Biochemist: The target is a DddA-like double-stranded DNA deaminase toxin from Streptomyces, possibly just one domain: MVAGATPVLVHNCNPLDGIADELAGSKLTTGQVVDDAGNKVGAPVSSGENGSFVQVRDALRKSGVPQDAAGGFAAASHVETKIASAMRSNGVQRATVVINNSDGVCSGPYSCMTGVSAILPRGSSLTSFWRTGEGWHGVTMLGGG

The starting minibinder has 63 residues: RPQYVEFDDPADFFAMERYAEEVEAGTATPESKALAKKLIGKYRGALSVFAREFGLDEDELLA

Predicted structure:
Amino acid sequence: MVAGATPVLVHNCNPLDGIADELAGSKLTTGQVVDDAGNKVGAPVSSGENGSFVQVRDALRKSGVPQDAAGGFAAASHVETKIASAMRSNGVQRATVVINNSDGVCSGPYSCMTGVSAILPRGSSLTSFWRTGEGWHGVTMLGGG
Amino acid sequence: RPQYVEFDDPADFFAMERYAEEVEAGTATPESKALAKKLIGKYRGALSVFAREFGLDEDELLA
Repeated sequence: MVAGATPVLVHNCNPLDGIADELAGSKLTTGQVVDDAGNKVGAPVSSGENGSFVQVRDALRKSGVPQDAAGGFAAASHVETKIASAMRSNGVQRATVVINNSDGVCSGPYSCMTGVSAILPRGSSLTSFWRTGEGWHGVTMLGGG
Repeated sequence: RPQYVEFDDPADFFAMERYAEEVEAGTATPESKALAKKLIGKYRGALSVFAREFGLDEDELLA
């Protein structure tokens, strides 16, 4: 009998651990919006030139965010900007998302942070959490761009 | 001043969110306020953004 090294599933002290486990199986960068209790809200959102990519790209263009070196808006393919675009369209002031990207949310002039800030109005925010081997990390991005 | 707050634990974020909801509803407790003050101290580099994000009275929490 192998020692019962059953995973530590009985120690789900962080409400987001189960969601991070589920997302870890995805091939694409994927985000799951959650409510105040950590329960899933809606379907997961994937990165890429899919789903709301075109809507986000158009929003970034209208907001005056700089084009990247290829003349486009690479941030439009990101989970965070897609969620920000949906928030704006539906009048959602605040949202929290769990993402499976261990590198987190990128910064800089062509980044998700810049894109989210440009899409969301002042007074709105998006909080993104991700898990690494070192633990949980998160950032709250404020609208107002 | 940064336009964001970085967290190293989702529990910290949810605790602040719960406290903000409690303040709005008038149901905050001495215990939830004490935890909120601890978290404000932990993330003090973004205190003004943090207070704005959660709609909290900086003066009350710093007292």

Where do they meet?

Structural biologist: Every structure and binding verdict here comes from computation, not measurement. The binder's strand pairs, backbone to backbone, with target Gly138, Thr140 and Leu142. Its first helix covers target Leu16, Thr127, Phe129 and Trp136 and passes the charged Asp36 and Arg94. Its third helix rests against target Leu142.

Biochemist: What does the binder variant Tyr4Leu/Phe14Ile do?

Structural biologist: Tyr4, on the strand, lies against target Val139, and Phe14, in the first helix, against target Pro15, Leu16 and Asp36. The pair is predicted to be harmful, so the starting design remains the incumbent. No reliable binding arrangement emerges; perhaps the smaller side chains cannot cover what the rings do.

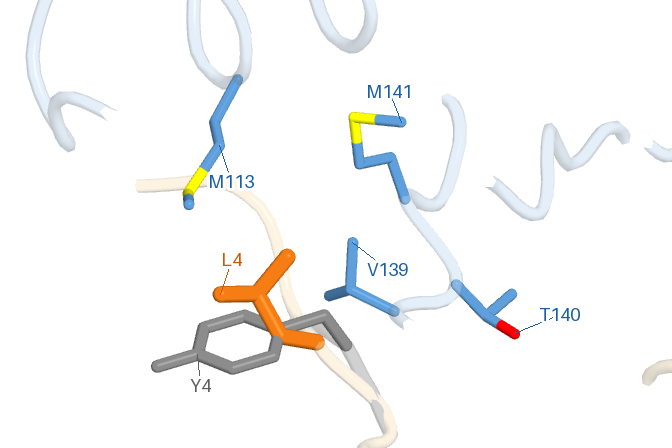
Tyr4Leu near target Met113, Val139 and Met141, with the old side chain gray, the new one orange and target residues blue. Dashes in these pictures mark polar contacts in a single prediction; the text goes by what most predictions agree on, which may be fewer bonds.

Biochemist: And Asp9Ser/Arg52Tyr?

Structural biologist: Loop residue Asp9 grazes target Asn14, Phe129 and Trp136, while Arg52, in the third helix, leans on target Leu142. This variant is computed to be strongly favorable and becomes the incumbent. Ser9 only brushes target Phe129; Tyr52 keeps the Leu142 contact and adds packing and a hydrogen bond with target Arg122. Binder Glu17 and Glu53 lose their salt bridges to target Arg94. The tyrosine's contacts may compensate, but either swap could supply the gain.

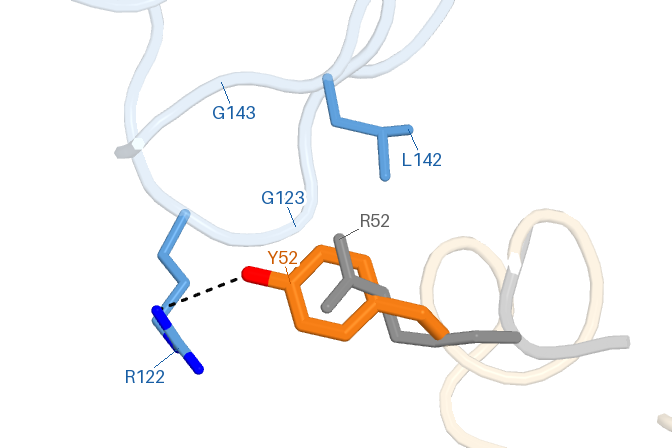
Arg52Tyr beside target Arg122 and Leu142.

Biochemist: What about Val5Leu/Asp8Phe?

Structural biologist: Val5 pairs its backbone with target Thr140, and Asp8, in the loop, skims target Trp136. Together the swaps are predicted to be very harmful, leaving the binder's placement uncertain. Losing a beta-branched residue, well suited to strands, may matter, as may altering the loop.

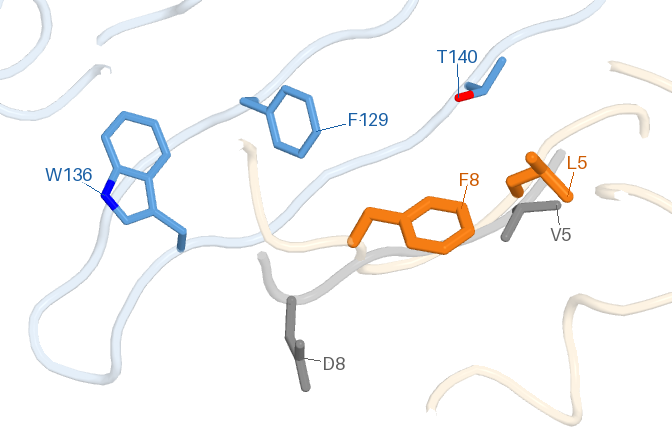
Val5Leu/Asp8Phe with target Phe129, Trp136 and Thr140.

Biochemist: How does Asp8Tyr/Phe13Leu fare?

Structural biologist: Asp8 has that faint touch on target Trp136, while Phe13, in the first helix, sits on target Thr96, Thr127 and Phe129. The result is computed to be highly unfavorable. Tyr8 reaches target His137, but Leu13 loses target Thr96, suggesting that leucine underfills this patch.

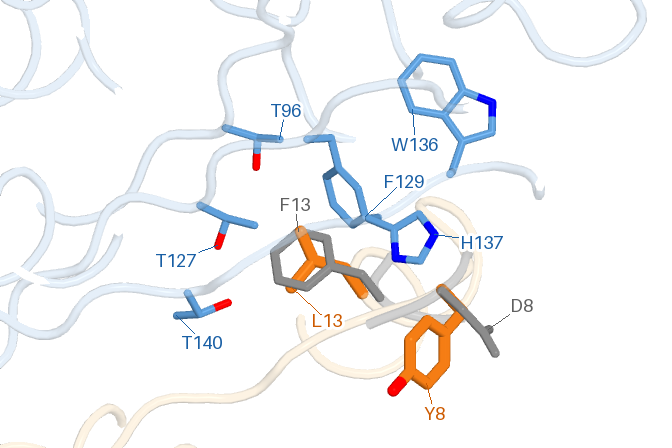
Asp8Tyr/Phe13Leu among target Thr96, Thr127, Phe129 and His137.

Biochemist: And Glu17Asp alone?

Structural biologist: Glu17, in the first helix, just reaches target Arg94. Shortening it is predicted to be very harmful, and no dependable pose remains. So faint a contact hardly explains that; aspartate's poorer fit to helices might.

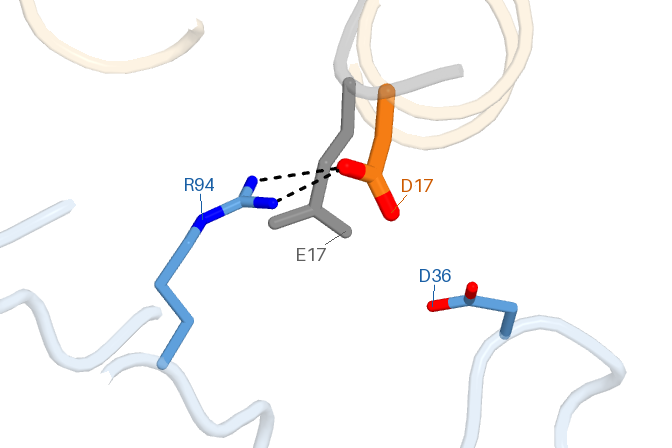
Glu17Asp near target Asp36 and Arg94.

Biochemist: What happens with Phe7Lys/Asp8Ala?

Structural biologist: Strand residue Phe7 packs against target Phe129 and pairs with target Gly138, while Asp8 grazes target Trp136. This combination is computed to be strongly unfavorable. The binder has no trustworthy placement, plausibly because a charge replaces a ring at a hydrophobic contact, although Ala8 may contribute.

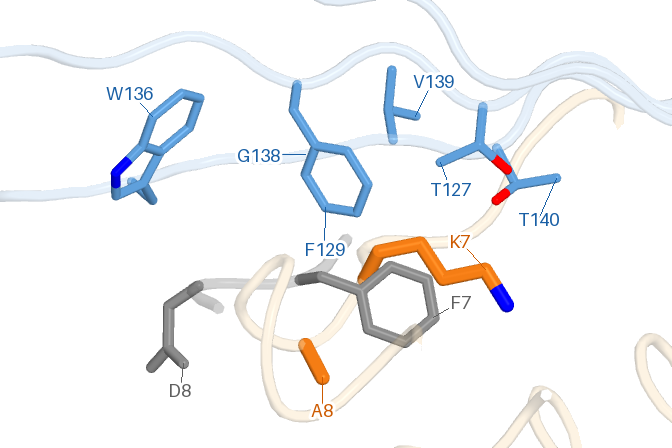
Phe7Lys/Asp8Ala with target Phe129, Trp136 and Gly138.

Biochemist: And Gln3Ile/Tyr52Asp?

Structural biologist: Gln3, just before the strand, touches target Leu142, as does Tyr52, which also hydrogen-bonds to target Arg122. Replacing both is predicted to be very harmful. Without a credible pose, I can only suspect that a short carboxylate suits the nonpolar leucine poorly.

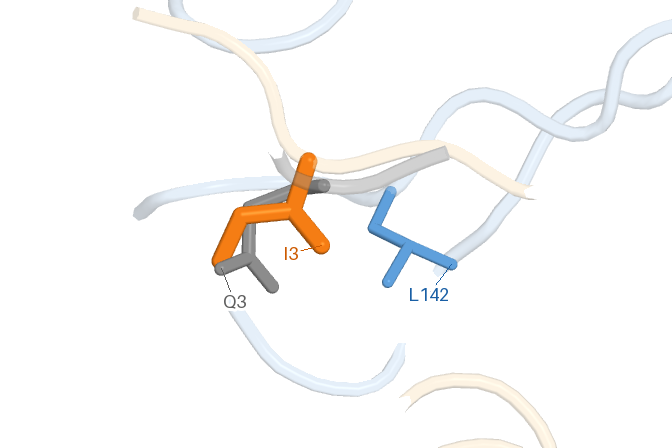
Gln3Ile beside target Leu142.

Biochemist: What does Ala11Asp do?

Structural biologist: Ala11, early in the first helix, has no consistent target contact. The swap is predicted to be helpful and joins the incumbent. Asp11 merely brushes target Cys13 and Asn14, which explains little. A negative charge may stabilize the helix's amino end.

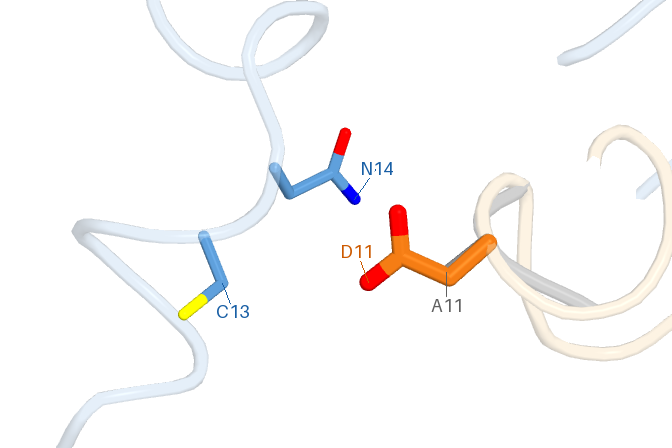
Ala11Asp near target Cys13 and Asn14.

Biochemist: How about Glu6Asp/Glu53Gln?

Structural biologist: Glu6, on the strand, skims target Gly138 and Val139. Glu53, in the third helix, hydrogen-bonds to target Ser125, packs there and on Leu142, and makes a backbone hydrogen bond with target Arg94. The variant is computed to be unfavorable. Asp6 keeps the same light contacts, while Gln53 retains Ser125 and rests on Arg94 but loses the backbone bond and Leu142. Those losses, or aspartate's low strand preference, could be responsible.

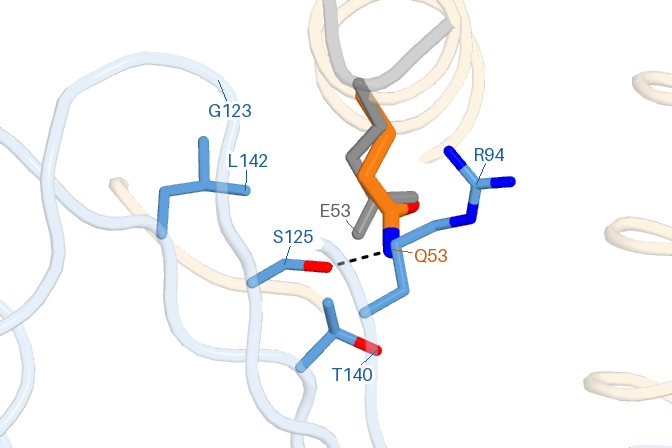
Glu53Gln with target Arg94, Ser125 and Leu142.

Biochemist: And Asp8Met/Phe13Leu?

Structural biologist: Asp8 still grazes target Trp136, and Phe13 covers target Thr96, Thr127 and Phe129. These swaps are predicted to be severely harmful, with no convincing docking. Leu13 is again suspect, but it appears only alongside a loss of Asp8, which might shape the loop.

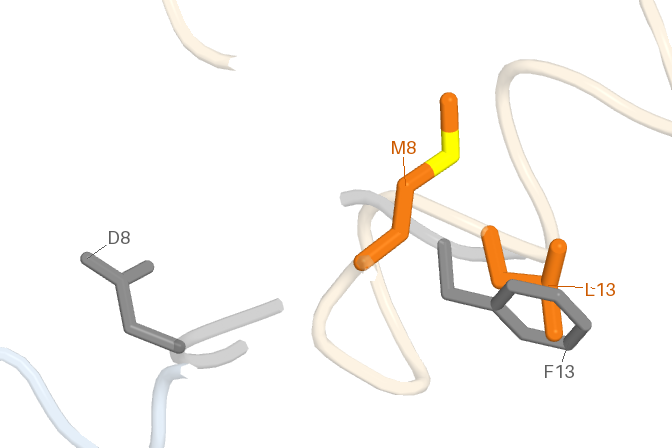
Asp8Met/Phe13Leu, with the old binder superimposed on the new pose.

Biochemist: What about Tyr52Arg/Glu53Ala?

Structural biologist: In this incumbent, Tyr52 rests only on target Leu142, and Glu53 engages target Arg94, Ser125 and Leu142. The change is computed to be strongly favorable, and both swaps carry forward. The restored Arg52 keeps Leu142, Ala53 makes backbone hydrogen bonds with target Gln93 and Arg94, and binder Val49 gains target Thr140. A small residue at 53 may let the helix settle closer, though its effect is not isolated.

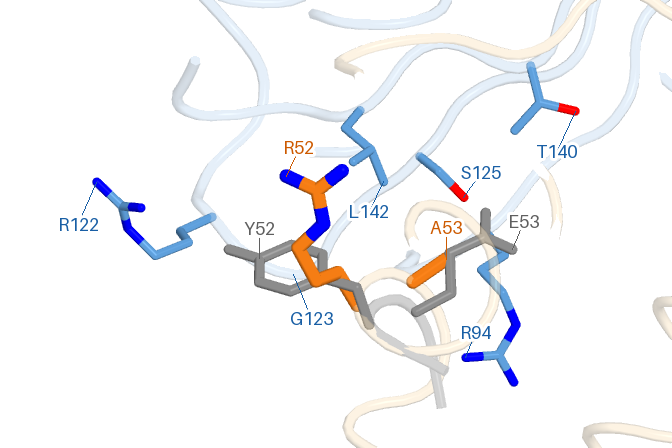
Tyr52Arg/Glu53Ala among target Arg94, Arg122, Ser125 and Leu142.

Biochemist: And Glu17Asp/Gly45Tyr?

Structural biologist: Glu17 now lightly touches target Asp36, and loop residue Gly45 has no lasting target contact. This pairing is predicted to be very harmful. Asp17 forms a salt bridge with target Arg94 but sits near the like-charged Asp36, and Tyr45 finds no steady partner. Binder Phe7, Phe13 and Val49 lose target Phe129, Thr96 and Thr140, respectively. Given its result alone, Asp17 could suffice to explain this.

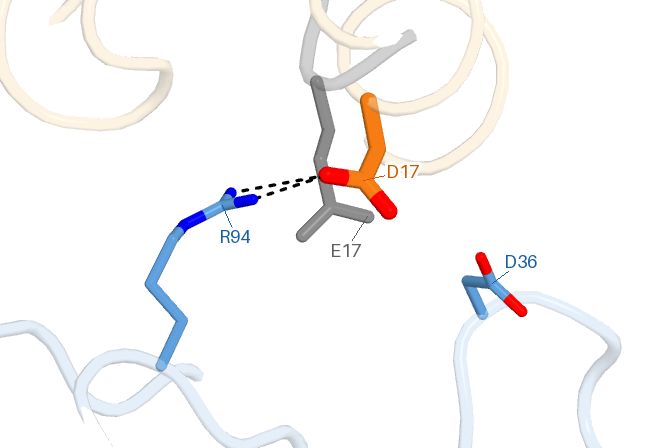
Glu17Asp with target Asp36 and Arg94.

Biochemist: How does Tyr4Phe/Glu17Trp compare?

Structural biologist: Tyr4 lies on target Met113 and Val139, and Glu17 grazes target Asp36. The variant is predicted to be harmless but no real gain, so the incumbent stays. Phe4 adds target Met141, Trp17 lies against target Arg94, and binder Glu24 forms a salt bridge with that arginine. Position 4 seems able to spare its hydroxyl.

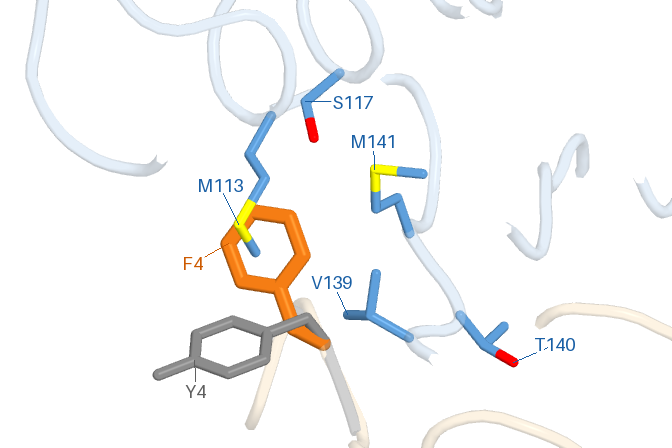
Tyr4Phe near target Met113, Val139 and Met141.

Biochemist: And Glu24Pro/Arg52Met?

Structural biologist: Glu24, late in the first helix, brushes target Arg94, while Arg52 contacts target Leu142. The effect is computed to be about neutral, and neither swap is kept. Pro24 has no stable contact, and Met52 still covers Leu142, suggesting that nonpolar length matters more there than charge.

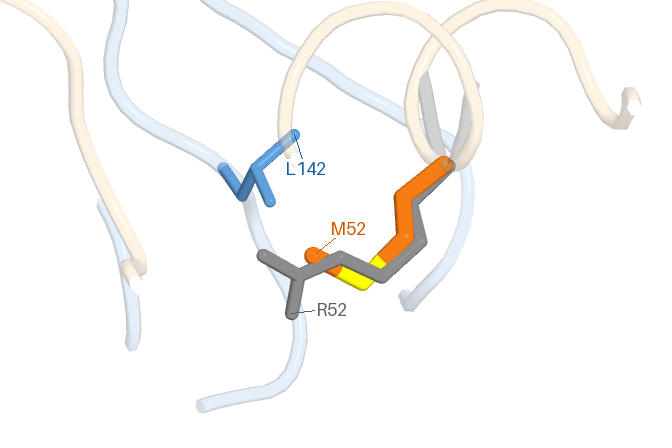
Arg52Met beside target Leu142.

Biochemist: What does Glu17Lys/Lys33Arg do?

Structural biologist: Glu17 skims target Asp36; Lys33, in the second helix, has no regular target partner. The pair is predicted to be helpful and enters the incumbent. Lys17 packs against Asp36 and forms a salt bridge with it, and binder Tyr4 gains target Met141. Arg33 remains without a partner, so charge complementarity at 17 is the likelier, though unproven, cause.

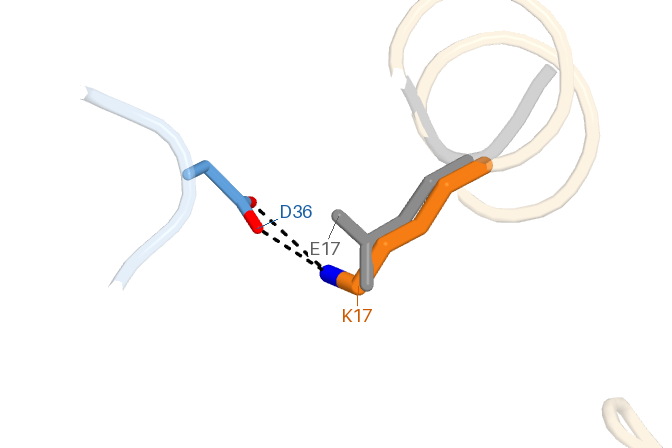
Glu17Lys beside target Asp36.

Biochemist: What about Tyr4Arg/Ala53Leu?

Structural biologist: Tyr4 spans target Met113, Val139 and Met141, and Ala53 has a backbone hydrogen bond with target Arg94. This variant is computed to be highly unfavorable. Arg4 loses Met141; Leu53 keeps its bond and adds target Ser125. Binder Gln3 loses its backbone bond to target Leu142, and Arg52 its packing there. Charge on a hydrophobic patch, bulk at 53, or both may disturb the fit.

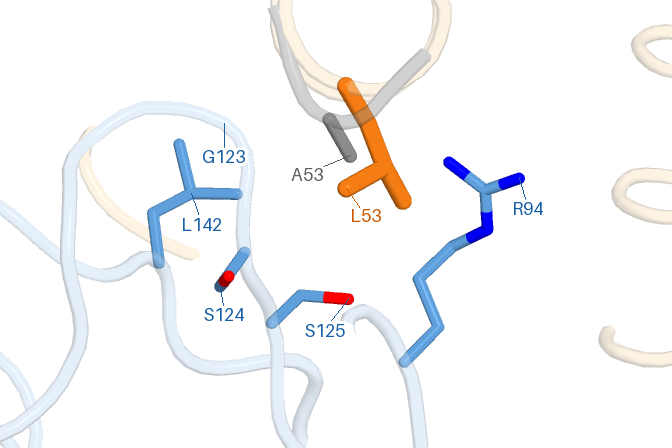
Ala53Leu with target Arg94, Ser125 and Leu142.

Biochemist: And Gln3Leu/Val5Glu?

Structural biologist: Gln3 and Val5 pair their backbones with target Leu142 and Thr140. Swapping them is predicted to be very harmful. Both pairings persist, so these contacts offer no explanation; glutamate may support the strand less well than valine.

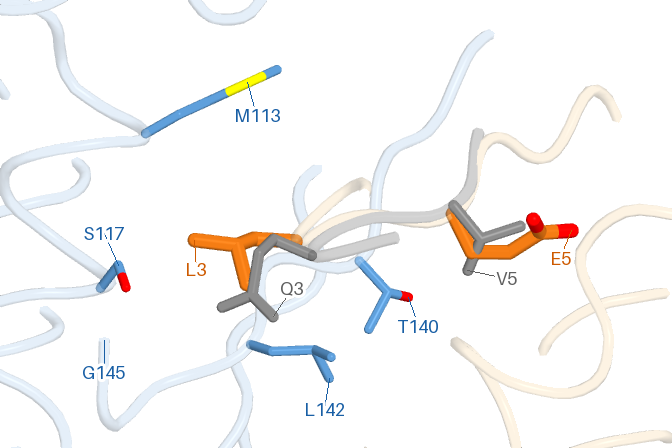
Gln3Leu/Val5Glu near target Met113, Thr140 and Leu142.

Biochemist: Which design comes out best overall?

Structural biologist: The one carrying Asp9Ser/Ala11Asp/Glu17Lys/Lys33Arg/Glu53Ala, with a confidently modelled interface and predicted binding far better than the start's: RPQYVEFDSPDDFFAMKRYAEEVEAGTATPESRALAKKLIGKYRGALSVFARAFGLDEDELLA

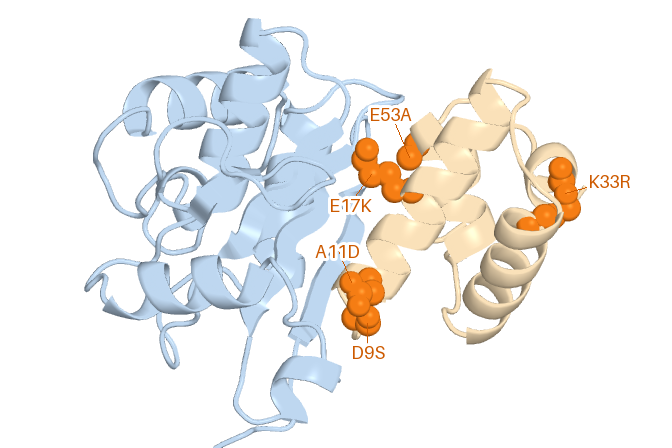
The final complex, with the target pale blue, the binder pale orange and side chains that differ from the start as orange spheres.

Biochemist: So what does this target want from a binder?

Structural biologist: The predictions favor backbone pairing from binder positions 3, 5 and 7 to target Leu142, Thr140 and Gly138, surrounded by hydrophobic packing. That means an aromatic ring at 4 over target Met113, Val139 and Met141, valine at 5, and binder Phe7, Pro10 and Phe13 around target Phe129. They also favor lysine at 17 opposite target Asp36, Val49 and a sizeable side chain at 52 against target Leu142, alanine at 53, and aspartate at 11.

They disfavor aspartate at 17. Variants that put charge at 4, 5 or 7, shrink the interface rings, replace binder Asp8, put aspartate at 52 or enlarge Ala53 also fare worse, although those warnings all rest on paired swaps.